User: What surface does this minibinder cover on its target, a Roadblock/LC7 domain-containing protein from Bradymonadaceae?

The target sequence is MNVVDFHQERRRKRSPKAHIAIGYQLEHIFKTQNLNNFVLGDSSGLLLAGAGDADEAAALAAYAPVLETYRGKSRGKVFAKLASMVPGFNPSTMSIRSFDIDGETLYLCSVGRESAARQASLYRAITGIRRILKQTAAAA

The 68-residue starting binder is SKEAYKEALKRAKKILESLKDFYEKNLKDDDDDDDDGENARQLKEYIGRFAKNLEERGLLFYLLYKLQ

Computed backbone of the complex, before any changes:
């Protein structure tokens, strides 16, 4: 492991308390907004936290960066692939929101019925996740 | 738990194979229409990073996915 890889790994190392707090927040929104899936992943496709079916969460985490970066006909193929693995995944039910924290891009994915309350909850989730991760990094 | 970690790792390996299969069937040869082949190149690199991170960060992946 070179020095750059070691620093990246150390900066990405999360405390068990931070991971638990993020998980509780996702589970809470998953239940209160009656979502089918609610998933947080990183830019390398690593599943960081999720609520709903575990296989679907892994698929969402892995394919979200691809879906969000691809354009044109290739994007349609990526969309179709993800929809084949996640029941109920379609343009009216899915949301993938990217956000940056400490030089890393994360992807918050949800599948479920659209509503204004859901969108407000997604904003609050991103704010909460950023706060949890910044608090953990400062303590380290 | 140890069992949750093993299941998460198996699941990630299955997803890696699905990414490789998708690339081979859908982008490797057919992605020259409106894209510059850049999508295919980027997906190949992404698959490589996914596989490398899975090997190097198995414990970290377990801790982040299943904290217990």
């Amino acid at each position: 492991m070179n020095v750059v890889d070691f620093h990246q790994e150390r900066r990405r190392k999360r405390s068990p308390k931070a991971h638990i707090a993020i998980g509780y927040q996702l589970e809470h929104i998953f239940k209160t907004q009656n979502l089918n899936n609610f998933v947080l992943g990183d830019s390398s496709g690593l599943l960081l936290a999720g609520a709903g079916d575990a296989d679907e969460a892994a698929a969402l985490a892995a394919y979200a960066p691809v879906l969000e970066t691809y354009r044109g006909k290739s994007r349609g193929k990526v969309f179709a692939k993800l929809a084949s693995m996640v029941p109920g995944f379609n343009p009216s039910t899915m949301s993938i929101r990217s956000f940056d924290i400490d030089g890393e891009t994360l992807y918050l994915c949800s599948v479920g019925r659209e509503s204004a309350a859901r969108q407000a909850s997604l904003y609050r989730a991103i704010t909460g996740i950023r706060r949890i991760l910044k608090q953990t990094a400062a303590a380290a | 738990s140890k069992e949750a970690y093993k299941e998460a790792l198996k699941r990630a390996k299955k997803i890696l194979e699905s990414l490789k299969d998708f690339y081979e069937k859908n982008l490797k040869d057919d992605d020259d229409d409106d894209d510059d082949g850049e999508n295919a190149r980027q997906l190949k690199e992404y698959i490589g990073r996914f596989a490398k991170n899975l090997e190097e960060r198995g414990l970290l992946f377990y801790l982040l996915y299943k904290l217990q």

Model: Its two helices cover a mostly helical face and a neighboring loop. The face includes the target's small Ala58, Ala59 and Ala62, aromatic Tyr63, and charged Asp55, Lys77 and Lys81, while the loop includes Ser44 and Gly45. All structures and binding changes described here come from computation, not measurement.

User: What happens with Asp35Arg and Leu64His in the binder?

Model: The pair is predicted to be neutral, so the starting design stays. Binder loop position 35 only grazes target Arg71 with either charge. In helix 2, Leu64 rests against target His19 and Leu48, whereas His64 meets target Ile20 in a shifted pose. Neither original side chain seems essential.

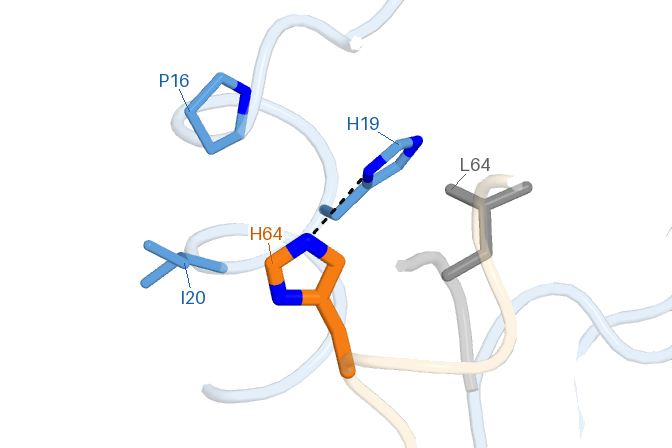
Leu64His near target Pro16, His19 and Ile20, with the old binder overlaid on the new pose, the old side chain gray, the new one orange and target residues blue. Each close-up shows one of several predicted models, with close polar atoms joined by dashes; the text goes by what most predictions agree on, which may be fewer bonds.

User: What about Ala40Val with Leu43Ala, both in helix 2?

Model: The modelled interaction gets weaker. Val40 loses alanine's faint contact with target Tyr70, and Ala43 lies against that tyrosine but no longer reaches target Val66. As the binder shifts, its Ile15 also leaves target Ala62. Losing leucine's hydrophobic reach is a plausible cause, though the substitutions are not separated.

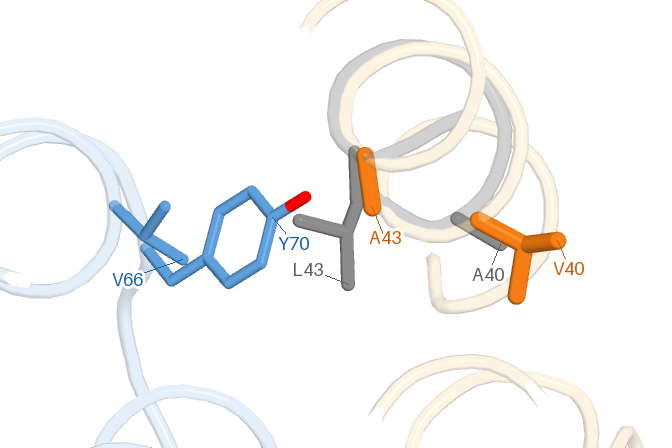
Leu43Ala and Ala40Val with target Val66 and Tyr70.

User: And Ser18Arg in helix 1?

Model: It is predicted to impair binding severely. Ser18 hydrogen-bonds to target Tyr63 through both its backbone and its side chain, but with arginine the binder cannot be placed reliably. A long, charged side chain probably does not fit where the small hydroxyl sits.

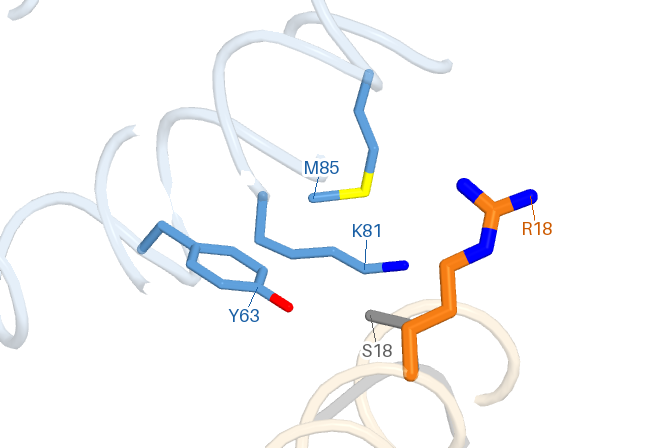
Ser18Arg with target Tyr63, Lys81 and Met85.

User: How does Tyr65Phe fare?

Model: Predicted binding is about the same, and the candidate is not kept. Tyr65, near the end of helix 2, leans on target Leu47, while Phe65 finds no lasting partner in the shifted pose. That contact appears dispensable.

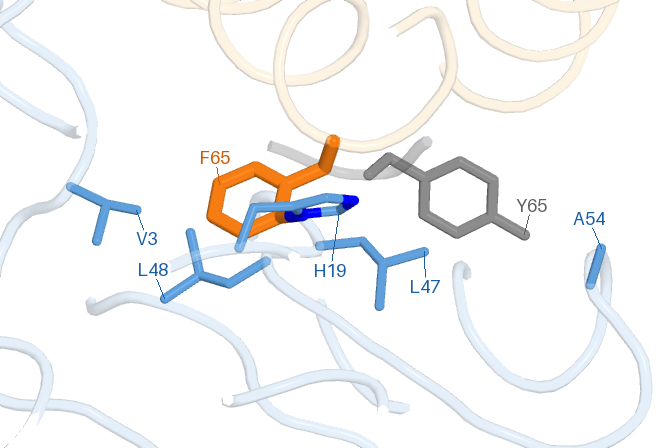
Tyr65Phe with target Val3, His19, Leu47, Leu48 and Ala54.

User: What does Leu27Phe do?

Model: It is predicted to improve binding. Leu27 in helix 1 only brushes target Tyr70 and Ser74, whereas phenylalanine settles against target Ser74 and Lys77. The pose adjusts, and binder Phe22 gains contact with target Tyr63. The broader ring probably fills space beside the lysine's hydrocarbon stem. This candidate becomes the best design so far.

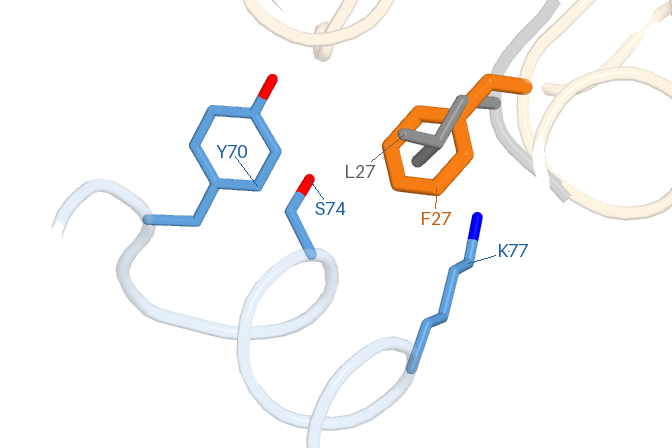
Leu27Phe with target Tyr70, Ser74 and Lys77.

User: With Phe27 in place, what about Asp32Asn?

Model: The modelled interaction hardly changes, so Asp32 stays. This binder loop residue forms a salt bridge with target Lys77, while asparagine holds no stable contact. Binder Leu64 meets target His19 as the pose moves. The bridge may be worth little, as is common for charge pairs exposed to water.

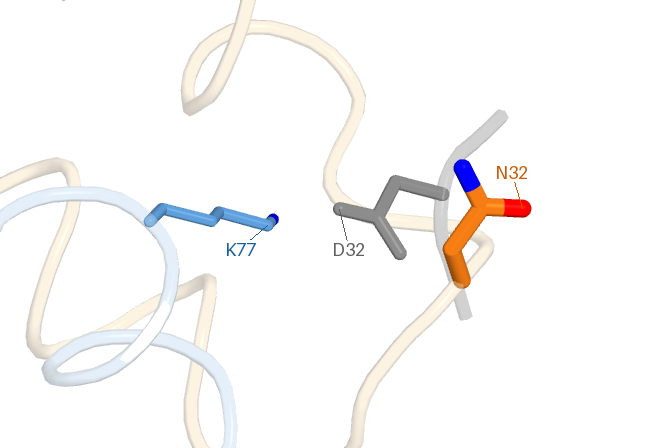
Asp32Asn with target Lys77.

User: And Leu19Glu?

Model: This is expected to hurt greatly. Leu19 in helix 1 lies against target Tyr63 and hydrogen-bonds to it through the backbone. The glutamate candidate has no dependable bound arrangement, perhaps because burying a negative charge against that ring is costly.

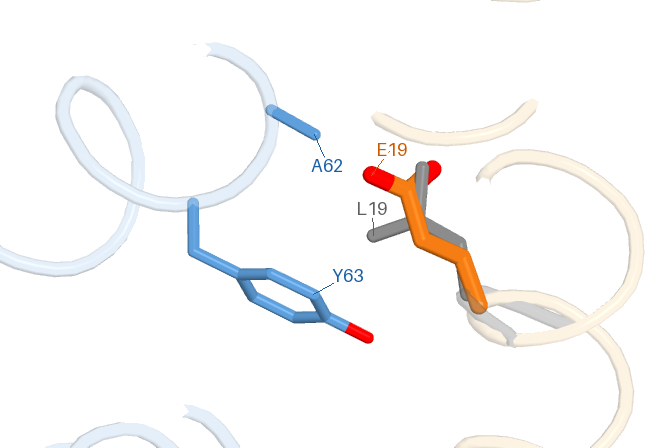
Leu19Glu with target Ala62 and Tyr63.

User: What comes of Asp34Tyr with Leu64Trp?

Model: They are predicted to be neutral and are not carried forward. Binder loop position 34 loses a marginal contact with target Lys73. Trp64 reaches target His19, where Leu64 in the best design so far has no steady partner. However, the shift takes binder Leu54 and Arg57 off target Leu46 and breaks the salt bridge from Arg57 to target Asp42. Gains and losses may cancel.

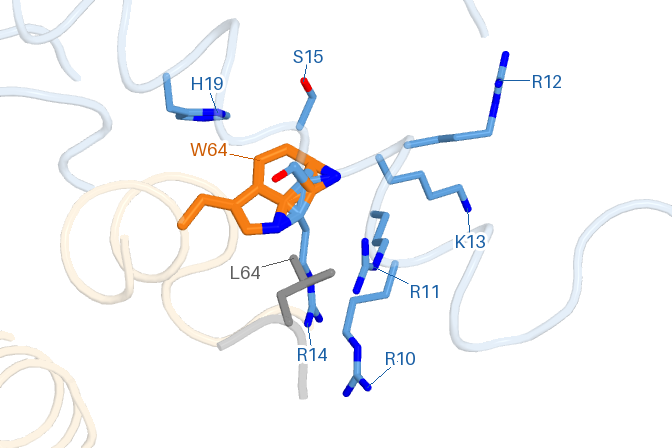
Leu64Trp near target Arg10 through Ser15 and His19, with the old binder overlaid on the new pose.

User: How about Phe50Gln with Leu54Phe?

Model: This candidate is far less likely to bind, by the model. In helix 2, Phe50 covers target Gly45, Leu46 and Ala62, and Leu54 also touches Leu46. After the substitutions, no convincing complex emerges. Polar glutamine may suit that nonpolar patch poorly, or the ring at 54 may crowd it, and the pair cannot tell us which.

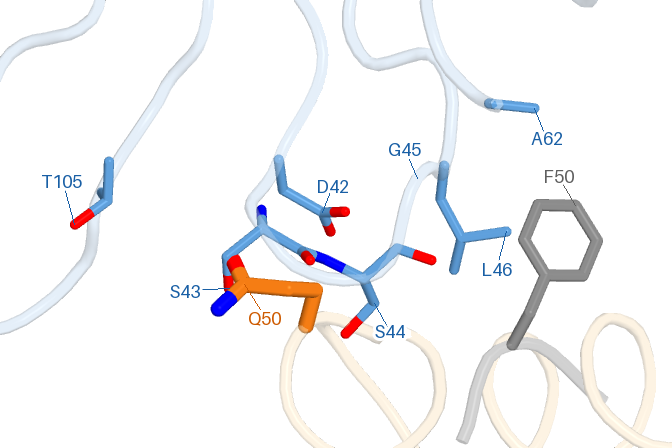
Phe50Gln overlaid on the earlier design's pose, near target Asp42 through Leu46, Ala62 and Thr105.

User: What is the result for Asn39Ile?

Model: The modelled interaction gets much weaker. Asn39 in helix 2 touches target Tyr70, bonds to it through the backbone, and hydrogen-bonds to target Ser74. Isoleucine touches both but makes neither bond. In the shifted pose, binder Gln42 and Leu43 gain contacts with Tyr70, while binder Phe22 leaves target Tyr63. Extra packing apparently cannot replace the polar contacts here.

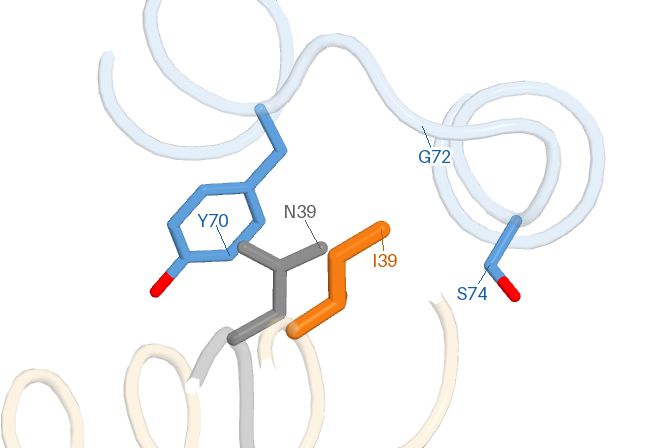
Asn39Ile with target Tyr70, Gly72 and Ser74.

User: And Tyr5Phe with Asn39Asp?

Model: The pair is predicted to be beneficial. Asp39 keeps the hydrogen bonds to target Tyr70 and Ser74 and adds packing against the serine, although binder Leu54 loses target Leu46. Position 5 in helix 1 has no persistent target contact either way. A carboxylate accepts hydrogen bonds well from a hydroxyl, which could explain the gain, but neither substitution is tested alone. Both join Phe27 in the best design so far.

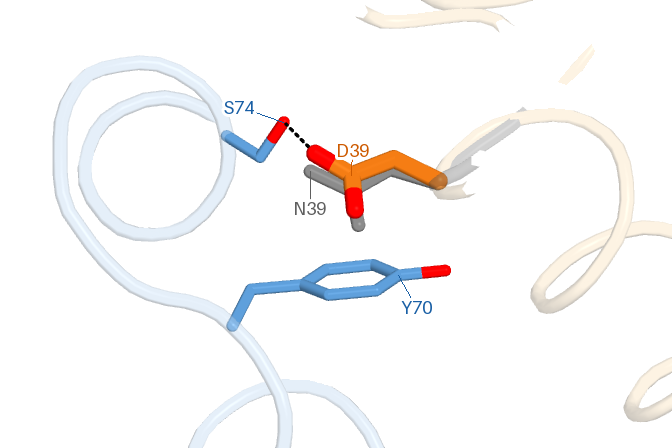
Asn39Asp with target Tyr70 and Ser74.

User: On that design, what do Ile15Asn and Leu43Phe do?

Model: They are predicted to be strongly deleterious. Ile15 in helix 1 covers target Ala58 and Ala59, while asparagine meets Ala62 instead. Phe43 keeps leucine's contacts and adds packing on target Tyr70. Binder Arg11 gains target Ala58, but binder Leu19 and Asn26 lose their backbone bonds to target Tyr63 and Lys77, and binder Phe22 leaves Tyr63. Helix 1 seems to loosen, though either substitution could contribute.

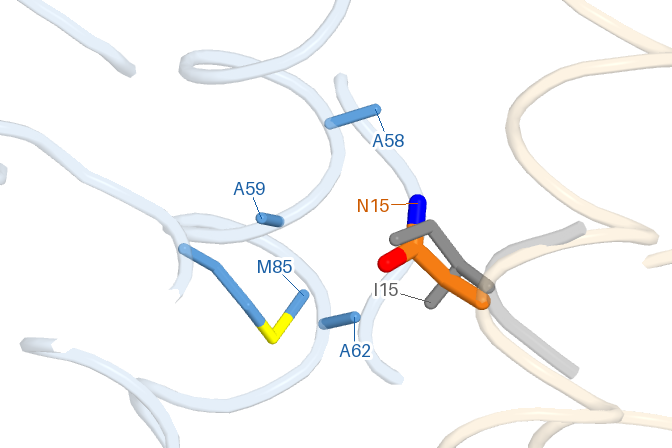
Ile15Asn with target Ala58, Ala59, Ala62 and Met85.

User: What about Leu9Phe?

Model: It is expected to make no real difference and is not adopted. Neither side chain at this helix 1 position engages the target steadily. Binder Leu54 regains target Leu46, without evident benefit.

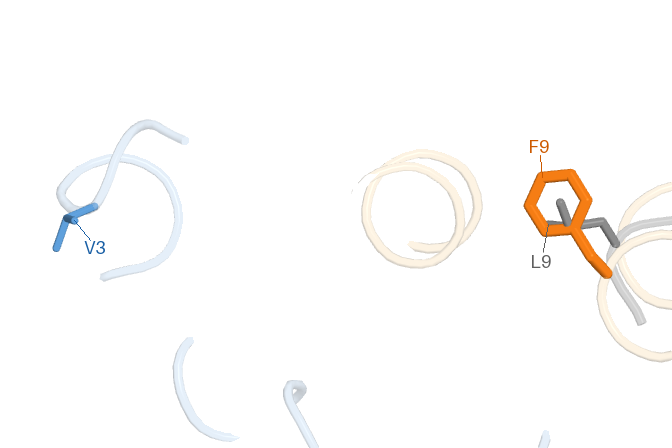
Leu9Phe with target Val3.

User: What does Ile15Asn do alone?

Model: It is predicted to impair binding, though less than it does with Leu43Phe. Position 15 trades target Ala58 for Ala62 while keeping Ala59, and the pose shifts. Binder Arg11 again picks up Ala58, and the same helix 1 contacts with target Tyr63 and Lys77 disappear. The alanine patch probably prefers a nonpolar partner, and the comparison suggests that Phe43 adds harm in the pair.

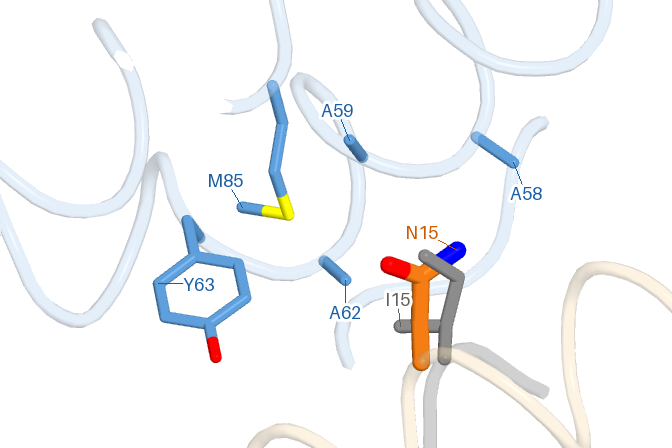
Ile15Asn with target Ala58, Ala59, Ala62, Tyr63 and Met85.

User: And Ile15Val with Gln42Ser?

Model: Modelled binding holds level, so the best design so far stands. Val15 contacts target Ala58 and Ala62 in place of Ala58 and Ala59. In helix 2, Ser42 hydrogen-bonds to target Tyr70, which glutamine only skims. With the shift, binder Leu43 and Leu54 gain packing against target Tyr70 and Leu46, respectively. Valine may preserve the necessary hydrophobic character, although Ser42 could be masking a cost.

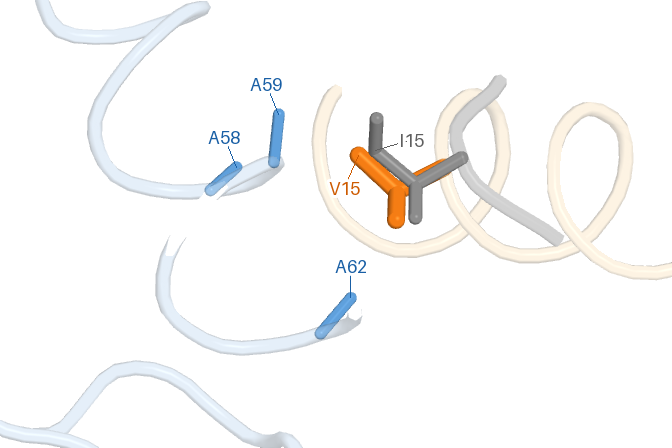
Ile15Val with target Ala58, Ala59 and Ala62.

User: How does Ile15Asn fare alongside Phe50Tyr?

Model: The combination is expected to hurt. Asn15 leaves target Ala58 and Ala59 for Ala62, and Tyr50 keeps target Gly45 and Ala62 but loses Leu46. The binder moves, its Arg11 and Asp36 gaining target Ala58 and Lys73, while its Phe22 loses target Tyr63 and its Asn26 and Phe27 lose target Lys77. The outcome resembles that of Ile15Asn alone, so the added hydroxyl shows no clear effect of its own.

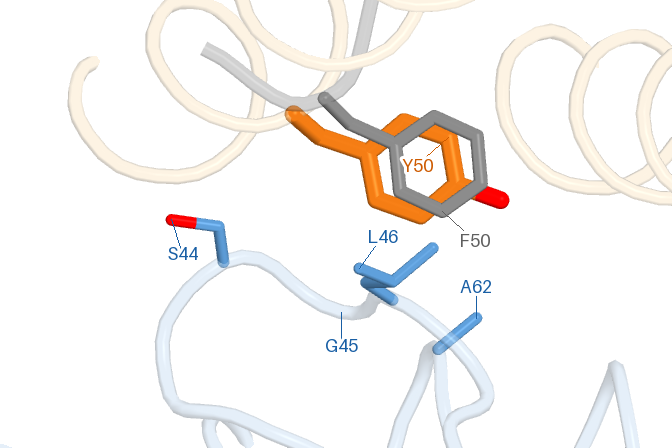
Phe50Tyr with target Ser44, Gly45, Leu46 and Ala62.

User: What happens with Phe22Gln?

Model: By the model, this candidate is less likely to bind. The helix 1 ring spans target Tyr63, Lys77, Val78 and Lys81. Glutamine keeps only the Lys81 packing and adds a hydrogen bond to the Lys77 backbone. Binder Ile15, Phe27 and Gln42 gain contacts, but these apparently do not make up for the ring's broad nonpolar surface.

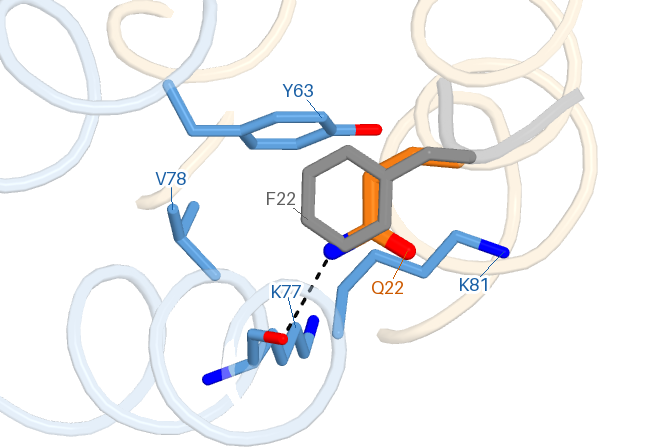
Phe22Gln with target Tyr63, Lys77, Val78 and Lys81.

User: And Asn26Glu?

Model: It is predicted to be neutral, and Asn26 stays. Either residue in helix 1 bonds to target Lys77 through its backbone, which may be why the side chain matters little. The new charge forms no salt bridge with the lysine.

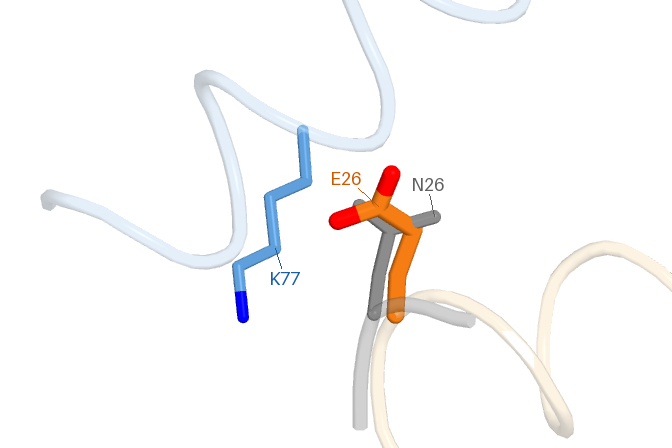
Asn26Glu with target Lys77.

User: What about Ile15Asn with Gln68Asn?

Model: The modelled interaction weakens. Asn15 again exchanges target Ala58 for Ala62, and helix 1 loses contacts with target Tyr63 and Lys77, despite new packing by binder Arg11 and Tyr46. Position 68, at the binder's tail, has no settled contact before or after. Ile15Asn is probably enough to explain the result.

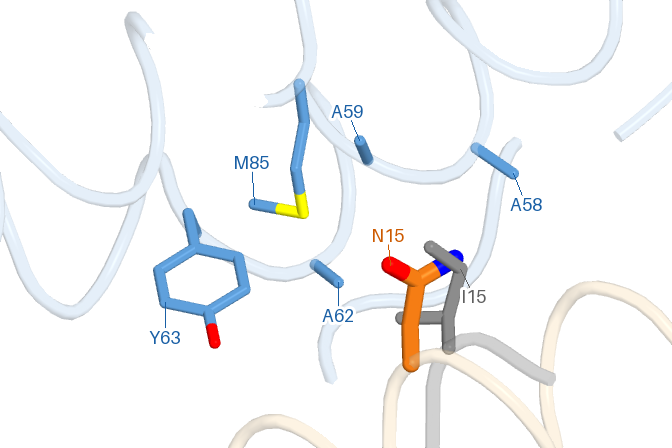
Ile15Asn with target Ala58, Ala59, Ala62, Tyr63 and Met85.

User: Which design is best overall?

Model: The one carrying Tyr5Phe, Leu27Phe and Asn39Asp. It is predicted to bind far better than the start, with a confidently modelled interface.

Its sequence is SKEAFKEALKRAKKILESLKDFYEKNFKDDDDDDDDGEDARQLKEYIGRFAKNLEERGLLFYLLYKLQ

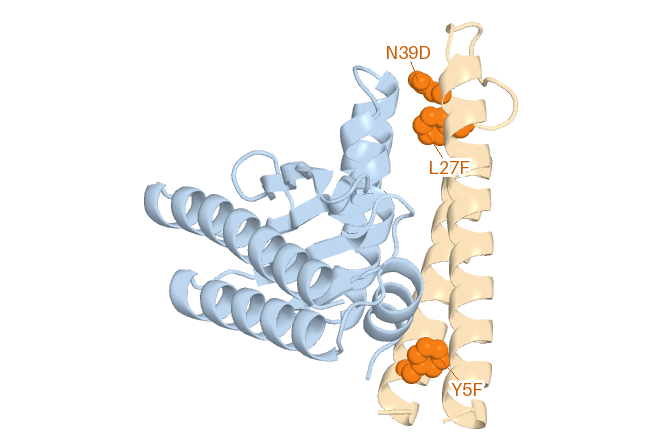
The whole final complex, with the target pale blue, the binder pale orange and side chains that differ from the start as orange spheres.

User: What does this target want from a binder?

Model: Along binder helix 1, the predictions favor a branched nonpolar residue at 15 over the target's alanines, a small serine at 18 and hydrophobic leucine at 19 beside target Tyr63, and aromatic rings at 22 and 27 around target Lys77.

Along helix 2, they favor a hydrogen-bond acceptor at 39, such as aspartate, facing target Tyr70 and Ser74. Paired substitutions also point, less firmly, to leucine at 43 against target Val66 and an aromatic ring at 50 over target Gly45 and Ala62. Binder Arg11 and Arg57 form salt bridges with target Asp55 and Asp42, and binder Tyr46 and Asn53 contact target Ser44, though their importance is untested.

The predictions argue against a bulky charged residue at binder position 18, a negative charge at 19, polar amides at 15 or 22, and a purely nonpolar side chain at 39. They show little to gain from the substitutions tried in the binder's connecting loop or near its C-terminus.